Editing a minibinder against a mycobacterial polyketide cyclase family protein

The target was a polyketide cyclase/dehydrase/lipid transport protein from Mycobacteriales: MSRTHKYADSHFSITTRLSADRFAEITKTVGDNTKTIGVGAVRFEGADRGRTNFSVRSMAGFYELITFHVAITDTPTGANGRSCIDTYKTTQQSYMFIPLSPKTMNGYSVYRKFMNEVRAAILAEDPQAQVVIAERGA

The starting design was a 66-residue minibinder: SLREFFEYVRREYGDEMSEDVRNTFNWLLQQFEEEGIRNPRVEGPVAADLALLARALRRERAARNQ

The two are predicted to dock like this:
């Protein structure tokens, strides 16, 4: 793409006393339960070393709107986790080839919900976790 | 036809769509209009998503009217 979307670098950063394994388990559980009716749902796509991988799918599941992962590393006192959007699709309304609006990242509200629900789930188990959610472009 | 389905959903539910749902509707319409000529197989997936979106809007309206 010649330009990046204003939400392309949107992520959470979390420092917690929970283990990396527990953090990863929480992200999978949140992902399995994250959907916005009329928009789409998160699908767990598997885990790699130090990552849980996901997509935001359209309602019927045929379209992959966003792919993202959570990178999780051990710390001396627990774990750090950071989400990262890997790929995304956009739509822009126009009239007679003139853009009428900024580009929309399709399914971003579902990814935002995922970030907020991971935050809530981590804080429920570790109330002292440090959580930052940033919604910004690269 | 799928075009008639899009027109129906927009006419019937257009003012009731949230921003997120409207963006999804517009993206589906773009898939149908821009990709359907090159790949007629796109109609099945688009129709499936549009049907689920329409069902969600219908349920939302029914809940408001209780």
């Amino acid at each position: 793409m010649s330009r990046t979307h204003k939400y392309a670098d949107s992520h959470f950063s979390i420092t917690t006393r929970l283990s990396a394994d527990r953090f990863a388990e929480i992200t999978k559980t949140v992902g399995d339960n994250t959907k916005t009716i009329g928009v789409g749902a998160v699908r767990f796509e598997g885990a790699d070393r130090g990552r849980t991988n996901f997509s935001v799918r359209s309602m019927a599941g045929f379209y992959e709107l966003i792919t993202f992962h959570v990178a999780i590393t051990d710390t001396p006192t627990g774990a750090n986790g950071r989400s990262c959007i890997d790929t995304y699709k956009t739509t822009q309304q126009s009239y007679m080839f003139i853009p009428l609006s900024p580009k929309t990242m399709n399914g971003y509200s579902v990814y935002r919900k995922f970030m907020n629900e991971v935050r809530a789930a981590i804080l429920a188990e570790d109330p002292q976790a440090q959580v930052v959610i940033a919604e910004r472009g690269a | 036809s799928l075009r008639e389905f899009f027109e129906y959903v927009r006419r019937e539910y257009g003012d009731e769509m949230s921003e997120d749902v409207r963006n999804t509707f517009n993206w589906l319409l773009q898939q149908f209009e821009e990709e359907g000529i090159r790949n007629p197989r796109v109609e099945g997936p688009v129709a499936a998503d549009l049907a689920l979106l329409a069902r969600a809007l219908r349920r939302e309206r029914a809940a408001r009217n209780q």

The site consisted largely of target loops, including I37 and G38, the stretch from S58 to Y63, T91 to Q93, and T104 and N106. The binder faced it with its second helix, bearing D20, T24 and W27, and its third, bearing P45, D49 and L52. All structures and outcomes here were computed rather than measured, and they may be mistaken. Each step applied its edits to the running best binder.

The first step changed V to A at position 21, Q to N at position 31 and L to Y at position 52, for a large predicted gain. Binder A21 gave up valine's contact with target G38, N31 still only grazed target Y63, and Y52 lay against target M59 and A60 as leucine had. Binder L53 and A56 now reached target G38 and I37 respectively, while A48 left target F62. No single edit could be credited, and all three were carried forward.

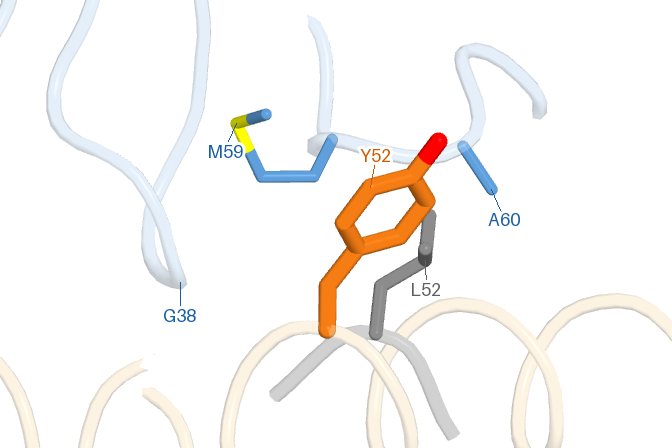
L to Y at position 52 near target G38, M59 and A60, with the old side chain gray, the new one orange and target residues blue. These views use one predicted model apiece and draw its polar contacts as dashes; only those that persist from model to model count as bonds in the text.

Next came N to Q at position 26, A to P at position 48 and D to N at position 49. The variant ranked far worse and had no reliable placement. Binder D49 had hydrogen-bonded to target S58 and the backbone of M59 and A60. Asparagine lacks the charge that suits such a loop, and proline may also have distorted the helix.

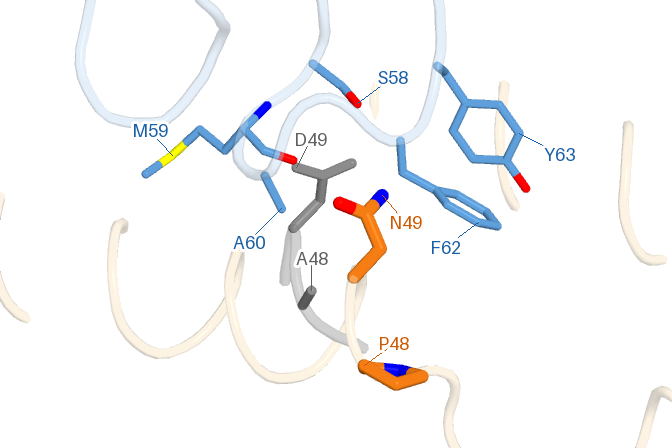
D to N at position 49 and A to P at position 48, beside target S58, M59 and A60.

Changing N to E at position 31 and P to M at position 45 came out ahead in the prediction. Binder E31 turned a glancing contact with target Y63 into packing and a hydrogen bond. M45 kept proline's partners, target F62 and Y63, and its flexible, nonpolar chain may have fitted their rings better. Both edits joined the running best.

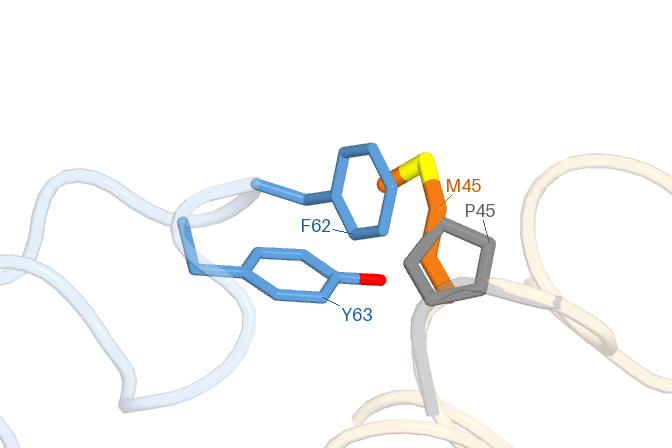
P to M at position 45, with target F62 and Y63.

W to E at position 27 and A to T at position 48 brought a large predicted loss. The tryptophan had spanned target S58, Y63, L65, T91 and N106, whereas glutamate kept only N106 and added a hydrogen bond to the target G107 backbone. Binder E31 and D49 also lost hydrogen bonding. Removing the broad ring probably outweighed the new packing of T48 against target F62.

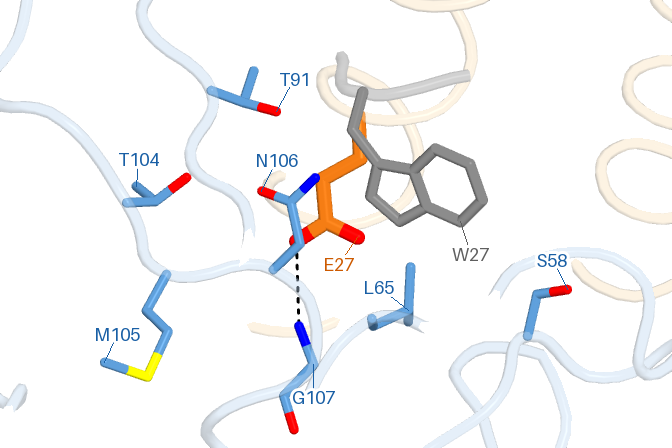
W to E at position 27, among target S58, L65, T91, N106 and G107.

With N to Q at position 26, D to M at position 49 and Y to L at position 52, the design scored far below the running best. No trustworthy complex emerged. A methionine side chain cannot reproduce aspartate's hydrogen bonds to the target loop, making position 49 the likeliest cause.

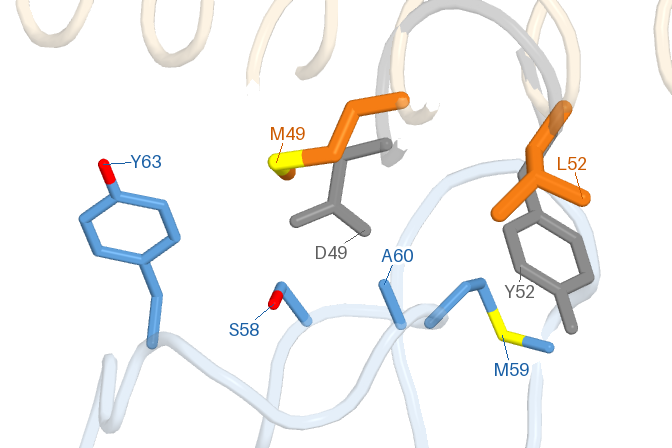
D to M at position 49 and Y to L at position 52, overlaid on the earlier pose near target S58, M59 and A60.

The sixth step, T to A at position 24 and A to V at position 56, underperformed badly in silico. Binder V56 met target I37 just as alanine had, but A24 lost threonine's hydrogen bond to the target G38 backbone and hardly reached the surface. That missing bond plausibly explained the drop.

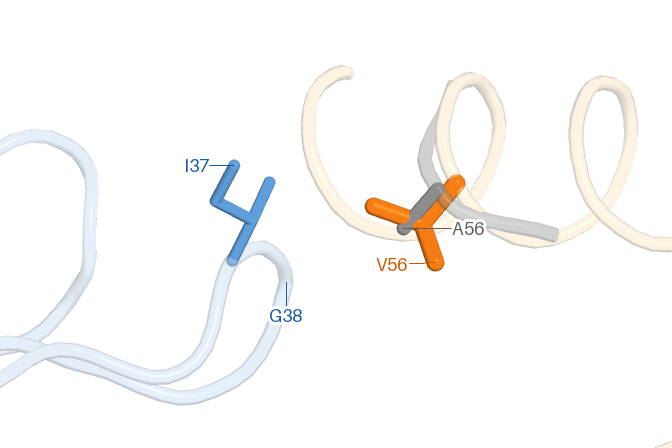
A to V at position 56, beside target I37 and G38.

N to K at position 26 with E to Y at position 31 also ranked far worse. Lysine only skimmed target T91 and Q93, where asparagine had rested on Q93. Tyrosine stayed against target Y63 without glutamate's hydrogen bond, suggesting that packing alone was a poor substitute.

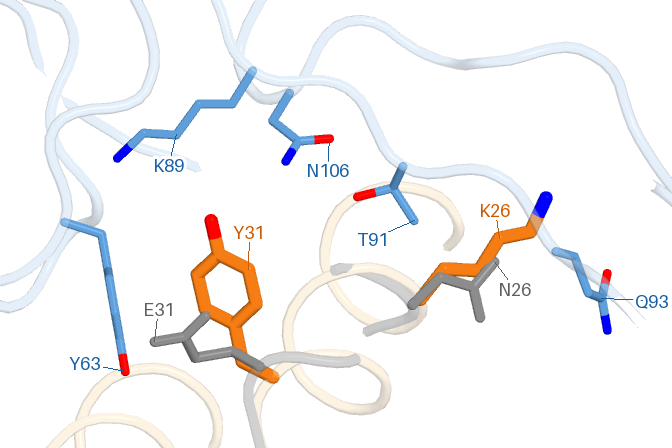
E to Y at position 31 and N to K at position 26, with target Y63, T91 and Q93.

V to S at position 42 and L to H at position 53 came out far behind in the prediction, leaving the binder's placement uncertain. The old side chains had merely brushed target Y63 and G38 respectively, so contacts explained little. Making both polar may have disturbed the binder's own packing.

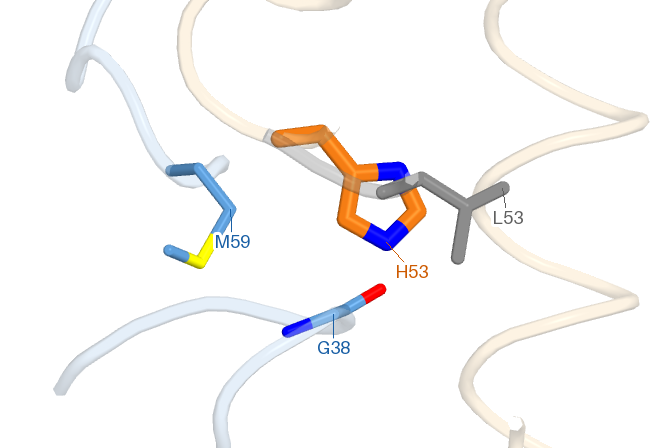
L to H at position 53, near target G38 and M59.

The next step combined N to S at position 23, E to Y at position 31 and A to V at position 48, and the predicted loss was large. The shorter serine nearly let go of target T104, and tyrosine again forfeited the hydrogen bond to target Y63. Binder V48 gained contact with target A60 while Y52 lost it.

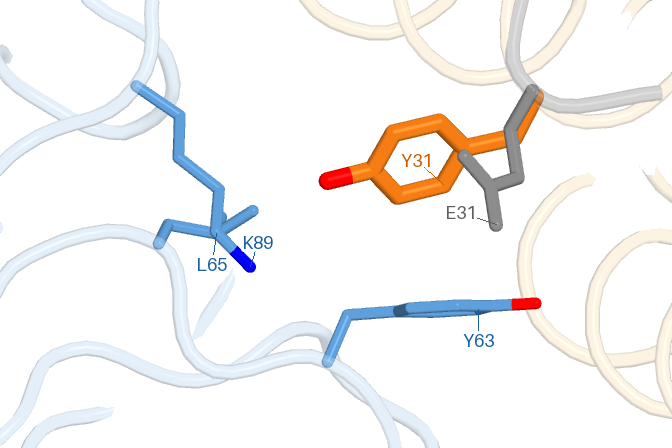
E to Y at position 31, with target Y63, L65 and K89.

Q to H at position 30, D to Y at position 49 and L to V at position 53 scored far below the running best. The complex could not be modelled reliably. A bulky ring probably could not replace the compact carboxylate at target S58 to A60, though the other edits may have contributed.

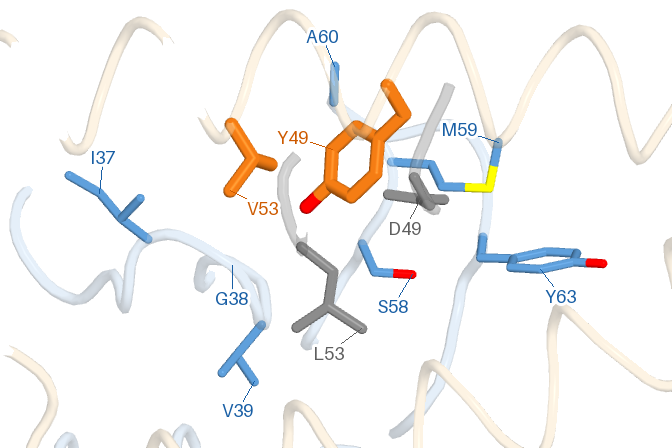
D to Y at position 49 and L to V at position 53, near target G38, S58, M59 and A60.

After D to E at position 20, Q to L at position 30 and L to H at position 53, the design ranked worse. Binder E20 preserved the hydrogen bond to target S109, and H53 made one to the target G38 backbone. L30, however, lost glutamine's contact with target T91. An added hydrogen bond did not guarantee a predicted gain.

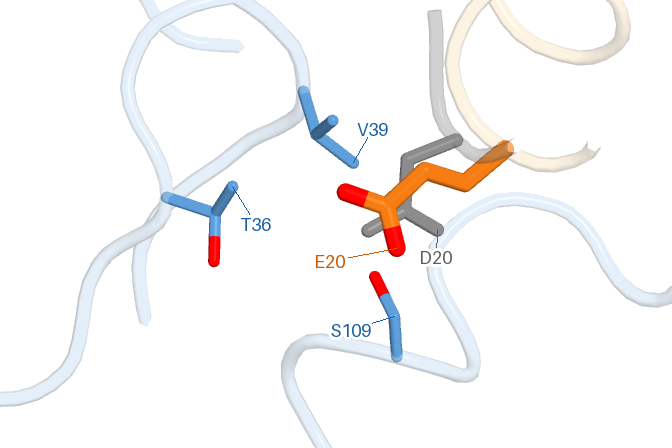
D to E at position 20, with target T36, V39 and S109.

Q to N at position 30, A to V at position 48 and L to S at position 53 underperformed by a wide margin in silico. The binder shifted, with V48 against target F62, S53 making only faint contact, and new packing appearing at target I37, G38 and S109. These gains apparently did not repay N30's separation from target T91 and E31's lost hydrogen bond to target Y63.

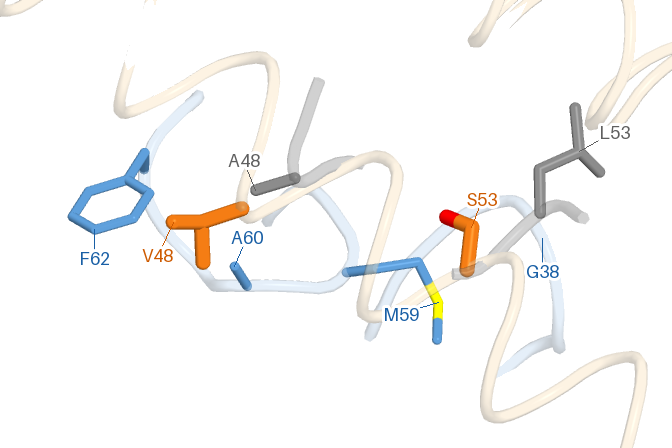
A to V at position 48 and L to S at position 53, beside target G38, M59 and F62.

E to D at position 31 and Y to W at position 52 came out about level in the prediction. Aspartate retained the packing and hydrogen bond with target Y63, while tryptophan extended to target I37 without evident benefit. Binder D20 lost its contact with target V39, as in several steep losses, so that change alone was unlikely to explain them. The running best stayed unchanged.

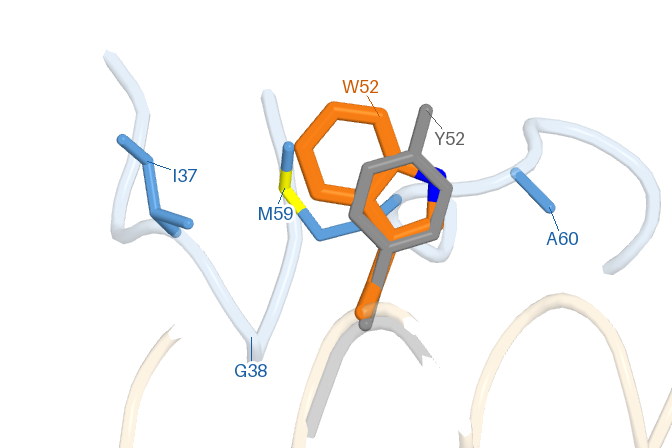
Y to W at position 52, with target I37, M59 and A60.

A to S at position 21 and Y to L at position 52 outperformed the running best in silico, and both were kept. Serine, like alanine, had no lasting target contact. Leucine covered target M59 and A60 as tyrosine had, and binder A56 slipped off target I37. The contacts did not explain the gain, but position 52 evidently needed no ring.

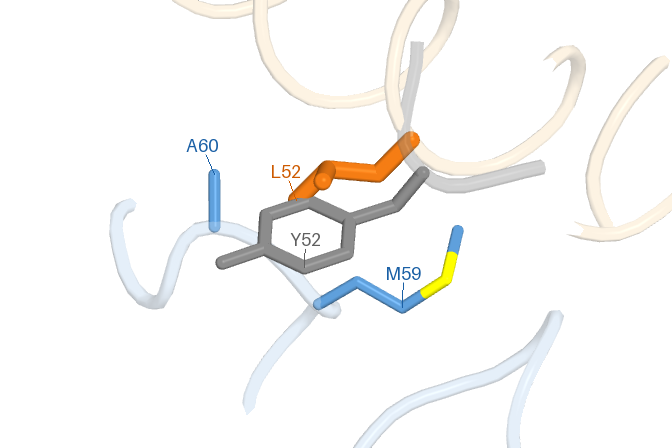
Y to L at position 52, beside target M59 and A60.

W to Q at position 27, Q to T at position 30 and V to W at position 42 produced a large predicted loss. Binder T30 held on to target T91 and W42 settled against target Y63, but Q27 kept only target N106 from tryptophan's wide footprint. A ring added elsewhere apparently could not replace this one.

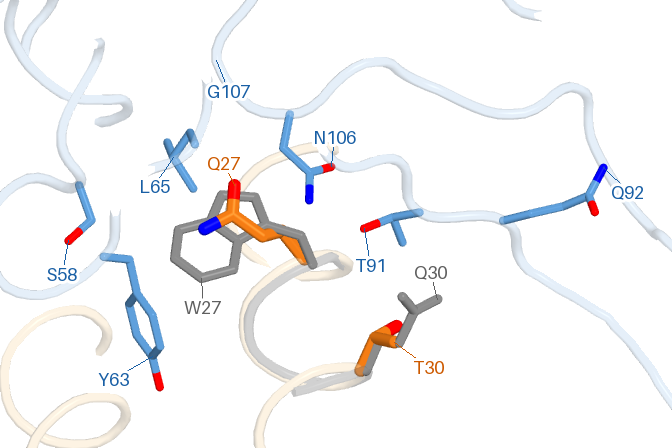
W to Q at position 27 and Q to T at position 30, among target Y63, L65, T91 and N106.

Q to N at position 30, D to N at position 49 and L to I at position 53 ranked far worse, with no dependable bound arrangement. Binder Q30 and L53 had touched target T91 and G38 respectively, but suspicion again fell on replacing D49, even with a similarly shaped amide.

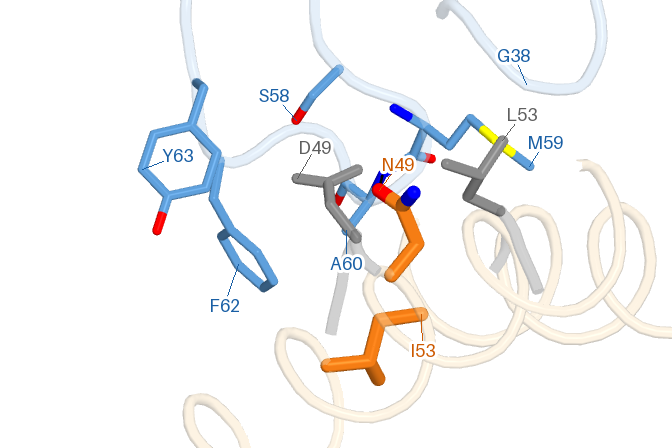
D to N at position 49 and L to I at position 53, near target G38, S58, M59 and A60.

T to F at position 24 and L to K at position 52 fell far behind in the prediction. Lysine kept leucine's partners, though it brought charge to a nonpolar patch. Phenylalanine traded the hydrogen bond to target G38 for packing against target V39 and S58. It may have crowded its neighbours, since binder W27 lost target S58 and Q30 lost target T91.

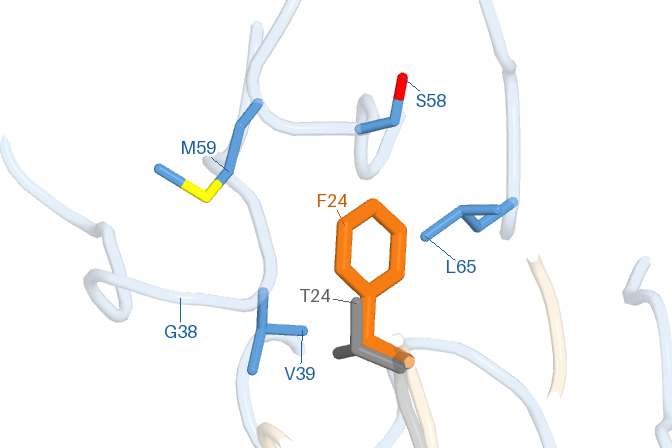
T to F at position 24, with target G38, V39 and S58.

N to Q at position 26 and D to M at position 49 scored far below the running best, again without a credible complex. Binder N26 had only grazed target T91 and Q93, which pointed to the aspartate's hydrogen bonds as the more serious loss.

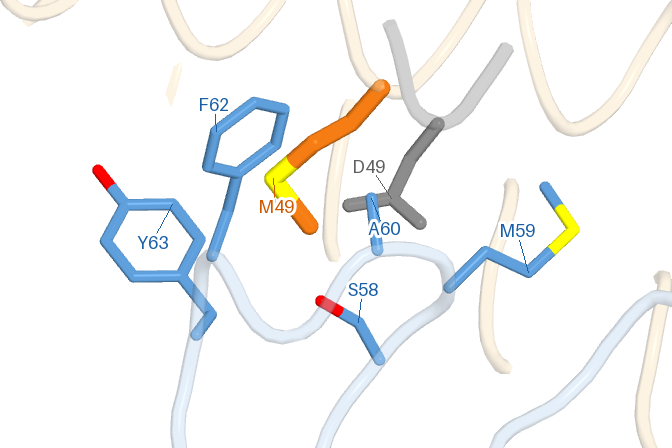
D to M at position 49, beside target S58, M59 and A60.

The best design overall came from the fourteenth step and ranked far better than the start, with a confidently predicted interface. Its net edits were V to S at position 21, Q to E at position 31 and P to M at position 45: SLREFFEYVRREYGDEMSEDSRNTFNWLLQEFEEEGIRNPRVEGMVAADLALLARALRRERAARNQ

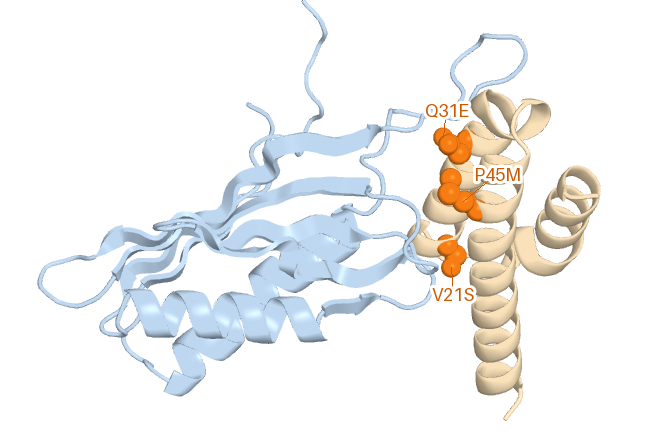
The final complex, with the target pale blue, the binder pale orange and side chains that differ from the start as orange spheres.

The predictions favored a binder with aspartate at position 49 to hydrogen-bond the target's S58 to A60 loop, tryptophan at 27 to cover the surface around target Y63, L65 and N106, and threonine at 24 to bond the target G38 backbone. They also favored an acidic residue at 31 for target Y63, together with methionine at 45 against target F62 and Y63. Leucine sufficed at 52, while binder D20, N23, Q30, V46 and L53 supplied supporting contacts. Although no edit was tested alone, the patterns to avoid were replacing D49, exchanging W27 for a smaller polar residue, removing the hydroxyl at 24, placing tyrosine at 31 and making position 53 polar.